The target is the ribonuclease P protein component from Bacteroidota.

Target sequence: MSFTLGKEEKLKSKKLIEQLFIQGKRVKLYPFQVIYSEIDHDGDFPIKFAVSVPKRNVKMAVKRIRIKRVIREIYRLNKHKISENIHKKYMCMFIFMGKEELDYATMEISYLKLIDKFLTKIKNDEE

Starting antibody Fv, numbered sequentially along each chain: VH: EVQLVQSGAEVKKPGESLKISCKGSGYNFEDYAIGWVRQMPGKGLEWMGIIALGSSVTRYSPSFQGQVTISADKSITTAYLQWSSLKASDTAMYYCARIDLLTERYYWGQGTLVTVSS VL: DIVMTQTPLSSPVTLGQPASISCRSSQSLQFSPPYNFLSWLQQRPGQPPRLLIYDMSNLESGVPDRFSGSGAGTDFTLKISRVEAEDVGVYYCMQSHEYPYTFGGGTKVEIK

In silico complex, binder last:
């Protein structure tokens, strides 16, 4: 079981990110929103993953960087739960919508609840 | 300085085509989206649709899907709203707005009045 | 589509007195307290709309602090603590919870 977050797993294309924001589906659970869309390419990983912490919510860059780091760590440690339960390829953007930092345990609990809600939506979409 | 400058007022007859423009300046055009909003005379605001400017990806409100075309030419930093065949009910003020997709904050153009009468 | 219902339709106000505008959504706009996917716009006569308040309660830069927003879930309020002559116009709530984004019907604030 790999806990790495490789270069091919990162969503960096500006055009794909725009497509995601405009046409993607959304799942919301405090402090997160995930926007996702099916993509049709032959990458080795089922999900291209990106993280955003809006400046309007968290004004200090130091805090934004720390929040992004925590979200990526939670994703990295739990990505196999997601990949085992999906059958198509997706791009995803995780957005931190909270105003203040939360501790890791609280963010992880909320992340896992969001993932359950997300996987329910994917199940419905794939049926 | 951020500016959105829309094309001038139009007077048209039913059945004619029309393409109005929204030119952005003072910012990186491709970092944002352009939305279009209709305001019929004496009425409120109606969201028509949006175009992402880097990719030209569009999304329309269901009420406007198939009724108008939203497009852009990023080489001249301009977005467009287009009708193939105008109706009298298209008489309205049309606003473009620059939209930050992440924060969903709007910067509005001055509006283009379109009058369609026989 | 999320339906946004504004009341009152018209709010005539004496200069210096408060005004209060209500907006109700057909679905919850709540992300987390105090954040909701709700904005307030001002349209002065003959002008385009301008953003006043985003995320329900945050004032846009350059907006006077006599404007405030509050609410939760489906019920939202814009208040002007002391109406000035420059505040005449139509005020709209707007939801950005899901596409298509939708607006309230507007509330006209006028001096009586």

All structures and binding outcomes here come from computation, and none has been measured.

## Round 1: heavy 52 and 59

Heavy A52L + R59L is computed to be strongly unfavorable. In the starting design, heavy Ala52 rests against target Glu18 and Ile22, while heavy Arg59 hydrogen-bonds to the Ile22 backbone. The variant has no reliable pose. Leucine may crowd the first site, and its side chain cannot make the bond at the second.

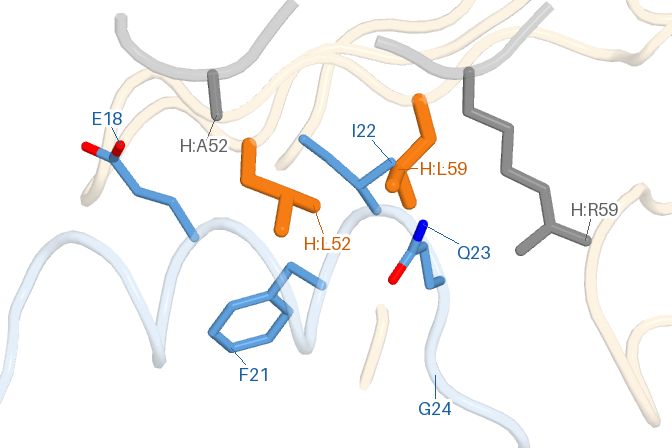
Heavy A52L + R59L near target Glu18 and Ile22, with old side chains gray, new ones orange and target residues blue. Here and below, any dashes link polar atoms that lie close in one sampled model; only those that persist from model to model count as bonds in the text.

## Round 2: heavy 103 and light 35

Heavy T103Y + light Y35Q comes out unfavorable in the computation. Heavy Thr103 lies against target Arg56 and bonds to it through its own backbone; light Tyr35 only grazes target Asn57 and Met97. With the variant's placement uncertain, the cause is unresolved.

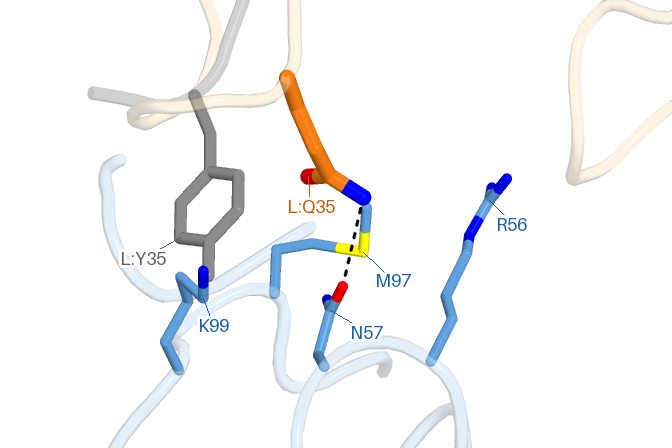
Light Y35Q near target Asn57 and Met97.

## Round 3: heavy 57 and light 99

The computed effect of heavy V57T + light Y99H is unfavorable. Both original residues touch target Ile22, and heavy Val57 also meets target Gln19 and Gln23. More polar side chains may suit the isoleucine less well, though there is no dependable pose to check.

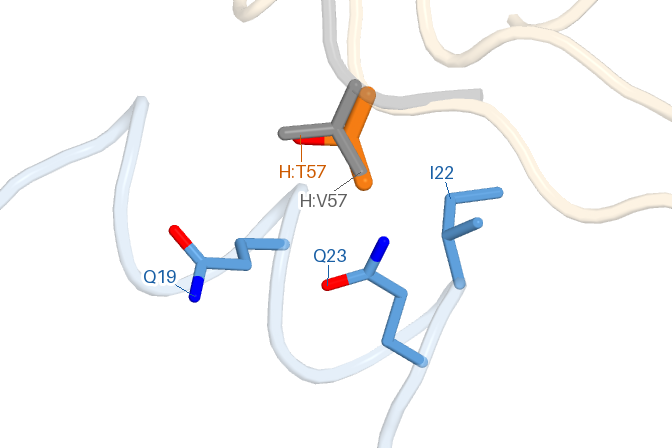
Heavy V57T beside target Gln19, Ile22 and Gln23.

## Round 4: heavy 52 and 54

Heavy A52G + G54R is computed to be strongly favorable and replaces the start as the working design. Heavy Gly52 only brushes target Glu18 and Ile22. Heavy Arg54 keeps the glycine's backbone bond to Glu18 and adds packing against target Lys14, Lys15 and Glu18, despite sharing the charge of nearby Lys14.

The backbone of heavy Leu53 gains a bond to Glu18, while heavy Asp31 loses its salt bridge to Lys14. Removing the alanine methyl may let the loop settle around Glu18, but neither substitution is tested alone.

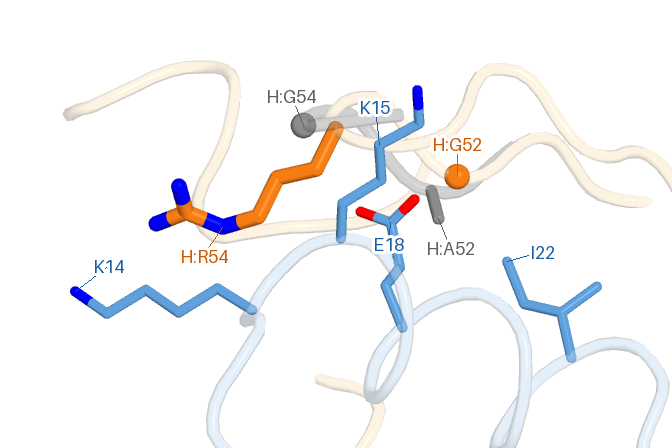
Heavy A52G + G54R with target Lys14, Lys15, Glu18 and Ile22.

## Round 5: heavy 103 and 105

Heavy T103E + R105D is computed to be favorable, and both substitutions carry forward. Heavy Glu103 retains the threonine's backbone bond to target Arg56, adds packing against target Pro54 and Lys55, and hydrogen-bonds to the backbone of Lys55 and Arg56. Heavy Arg105 had no lasting contact, whereas Asp105 forms a salt bridge with Arg56, which light Asp55 gives up.

Heavy Leu102 also gains contact with target Ser52, Pro54 and Ile95. The acids plausibly complement this basic target loop, though their shares cannot be separated.

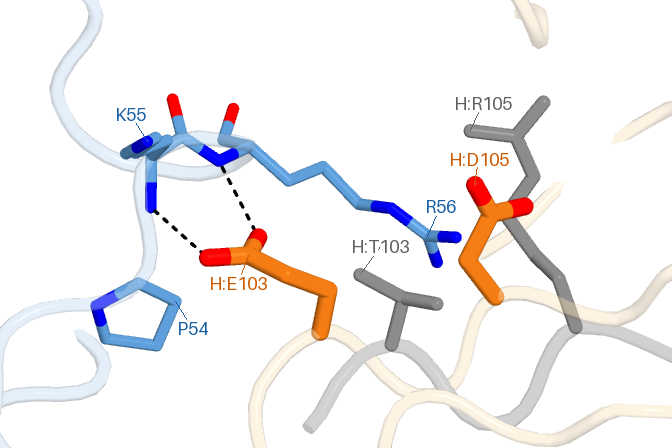
Heavy T103E + R105D with target Pro54, Lys55 and Arg56.

## Round 6: heavy 52 and light 37

For heavy G52N + light F37M, the prediction is strongly unfavorable. Heavy Gly52 lies near target Glu18 and Ile22, and light Phe37 leans on target Lys28. No trustworthy pose emerges. Crowding at heavy 52 would fit round 1, but losing the aromatic ring could also matter.

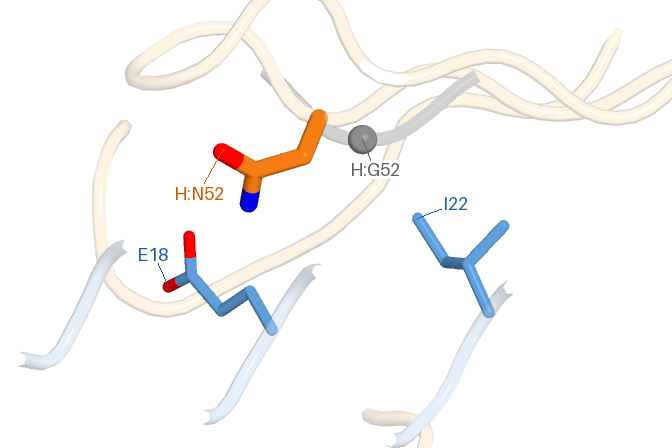
Heavy G52N near target Glu18 and Ile22.

## Round 7: heavy 53 and light 32

Heavy L53V + light S32T is computed to be neutral, so the working design stays. Heavy 53 still bonds to target Glu18 through its backbone, which valine supplies as leucine does. Light Thr32 meets target Tyr30 just as the similar serine did.

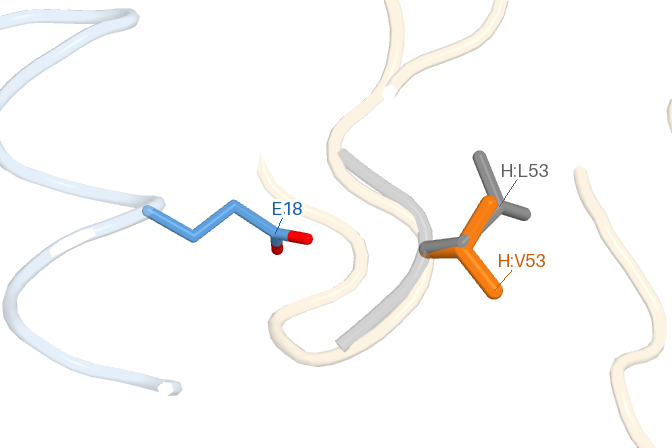
Heavy L53V beside target Glu18.

## Round 8: heavy 104 and light 97

Heavy E104G + light H97D makes little computed difference and is not kept. Heavy 104 hardly reaches target Arg56 in either form. Light Asp97 preserves the backbone bond to target Lys28 and adds a salt bridge, whose benefit may be offset by the cost of stripping water from the charges.

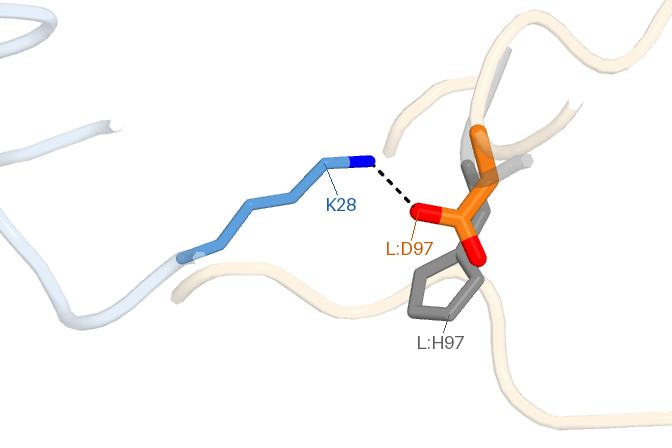
Light H97D beside target Lys28.

## Round 9: heavy 51 and 54

The prediction for heavy I51W + R54K is neutral, leaving the working design unchanged. Heavy 51 only skims target Ile22 before and after. Heavy Lys54 keeps the arginine's packing against target Lys14 and Glu18 and its backbone bond, and reaches target Lys15. Either long, basic side chain seems to serve.

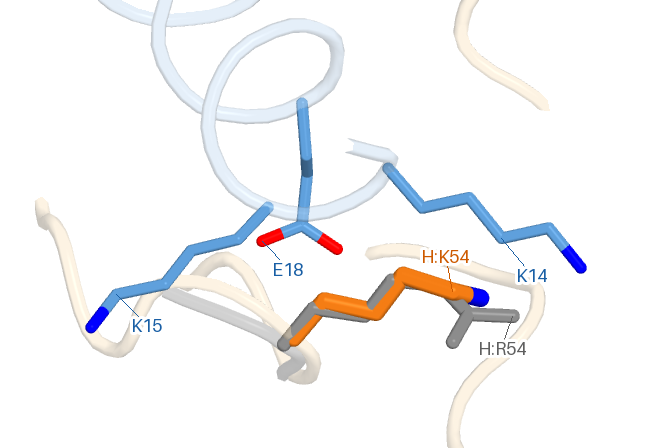
Heavy R54K with target Lys14, Lys15 and Glu18.

## Round 10: heavy 56 and 103

Heavy S56G + E103D is computed to be neutral and is set aside. Heavy 56 stays at the fringe of target Glu18. Heavy Asp103 shifts some packing from target Lys55 to Arg56 but still bonds to both their backbones, suggesting that the shorter acid reaches far enough.

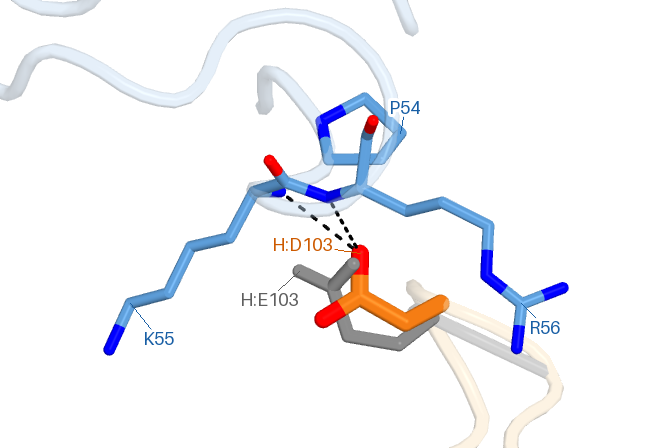
Heavy E103D with target Pro54, Lys55 and Arg56.

## Round 11: heavy 103 and light 60

Heavy E103D + light E60D is predicted to be about level with the working design, which stays. Here heavy Asp103 reproduces all the glutamate's contacts. Light Asp60 loses a faint touch on target Arg56 at no evident cost.

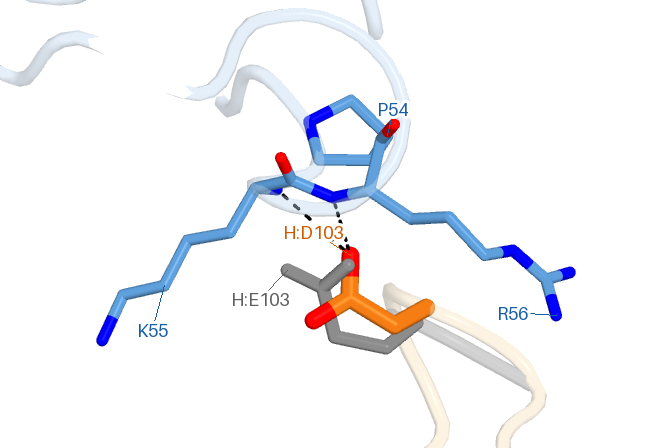
Heavy E103D beside the target loop from Pro54 to Arg56.

## Round 12: light 31 and 54

Light F31W + Y54H has a neutral computed effect and is not adopted. Like the phenylalanine, light Trp31 covers target Tyr30, Pro31, Phe32 and Met97, though it loses Leu29. This largely nonpolar patch appears to accept either ring. Light His54 trades the tyrosine's packing against target Arg56 for glancing contact with Arg56 and Lys99.

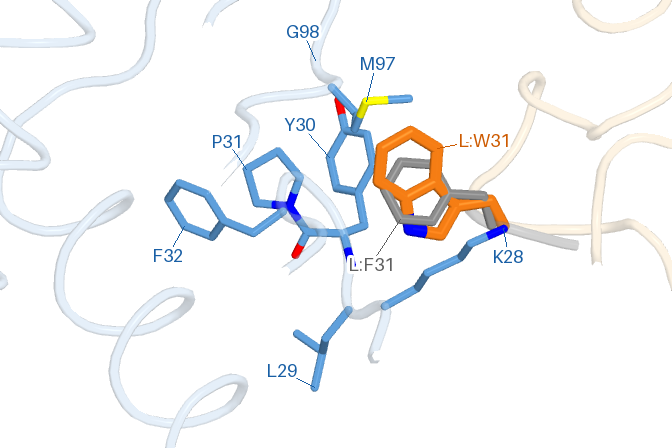
Light F31W with target Leu29, Tyr30, Pro31, Phe32 and Met97.

## Round 13: heavy 53 and 105

Heavy L53P + D105E is computed to be neutral and does not carry forward. Heavy Pro53, lacking an amide hydrogen, loses the backbone bond to target Glu18. Heavy Glu105 keeps the negative charge but loses the salt bridge to target Arg56. The contacts do not explain why these losses are tolerated.

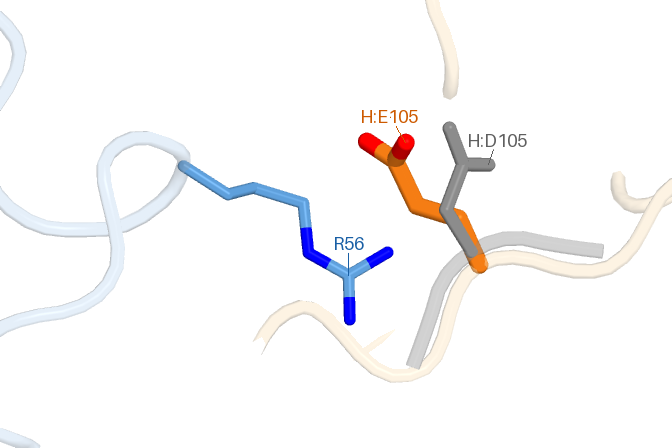
Heavy D105E near target Arg56.

## Round 14: heavy 52 and 58

Computation rates heavy G52R + T58R strongly unfavorable. In the working design, heavy Gly52 sits by target Glu18 and Ile22, and the backbone of heavy Thr58 bonds to target Gln23. The variant cannot be placed reliably. Lack of room at heavy 52 is again plausible, although the second arginine may contribute.

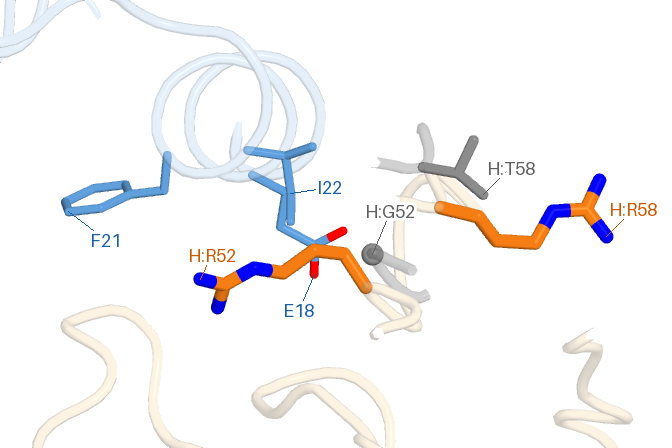
Heavy G52R + T58R near target Glu18, Phe21 and Ile22.

## Round 15: heavy 30 and 57

With heavy E30T + V57A, the computed outcome is essentially unchanged and the working design stands. Heavy 30 scarcely meets target Glu18 either way. Heavy Ala57 lets go of target Ile22 but holds Gln19 and Gln23, while light Glu60 gains a salt bridge to target Arg56. The valine's bulk appears dispensable here.

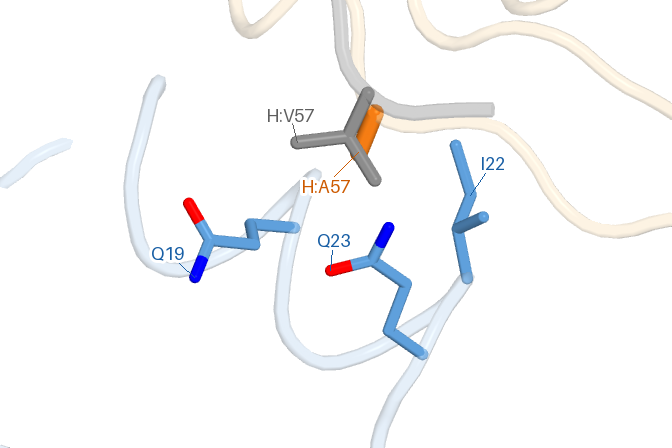
Heavy V57A with target Gln19, Ile22 and Gln23.

## Round 16: heavy 105 and light 60

Heavy D105W + light E60Q is computed to be strongly unfavorable. The salt bridge from heavy Asp105 to target Arg56 disappears, as does the faint contact from light Glu60, and neither replacement holds onto the target. Heavy Leu102 also loses target Ser52 and Ile95, and heavy Glu103 loses target Pro54.

Since round 13 tolerates losing that bridge, likelier causes are the removal of two negative charges near Arg56 or disturbance of CDR-H3 by the bulky tryptophan.

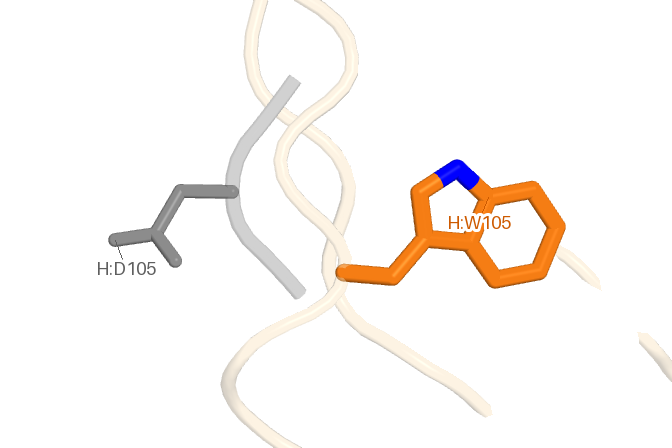
Heavy D105W, with the old binder laid onto the new pose and no target residue close enough to draw.

## What the predictions favor

The best design is that of round 5, carrying heavy A52G + G54R + T103E + R105D. It is computed to be far more favorable than the start, with a confidently modelled interface.

Final sequence: VH: EVQLVQSGAEVKKPGESLKISCKGSGYNFEDYAIGWVRQMPGKGLEWMGIIGLRSSVTRYSPSFQGQVTISADKSITTAYLQWSSLKASDTAMYYCARIDLLEEDYYWGQGTLVTVSS VL: DIVMTQTPLSSPVTLGQPASISCRSSQSLQFSPPYNFLSWLQQRPGQPPRLLIYDMSNLESGVPDRFSGSGAGTDFTLKISRVEAEDVGVYYCMQSHEYPYTFGGGTKVEIK

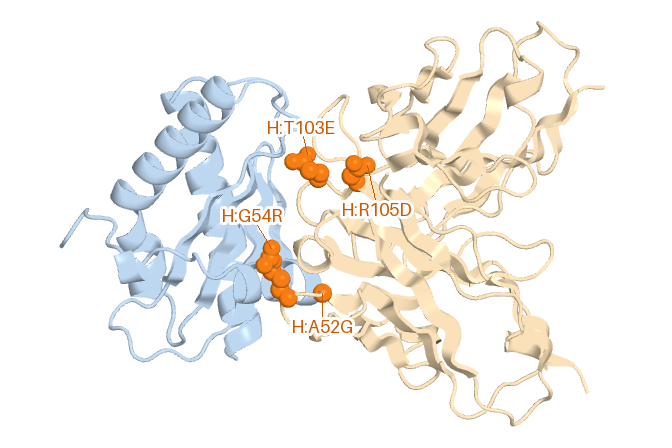
The whole final complex, with the target pale blue, the binder pale orange and side chains that differ from the start as orange spheres.

Along the target helix bearing Glu18 and Ile22, the predictions favor glycine at heavy 52 together with arginine or lysine at heavy 54. Heavy Ser55 and Arg59 supply hydrogen bonds, while heavy Leu101 and Leu102 provide nonpolar packing around target Phe21.

At the target's Lys55 and Arg56 loop, they favor an acid of either length at heavy 103 and 105. The patch around target Tyr30 accepts a large aromatic, phenylalanine or tryptophan, at light 31.

They argue most strongly against side chains larger than alanine at heavy 52, and against replacing the acids at heavy 105 and light 60 with bulky or neutral residues. Tyrosine at heavy 103 and greater polarity at heavy 57 and light 99 are also suspect. Each warning rests on paired substitutions, so the blame on any one position remains an inference.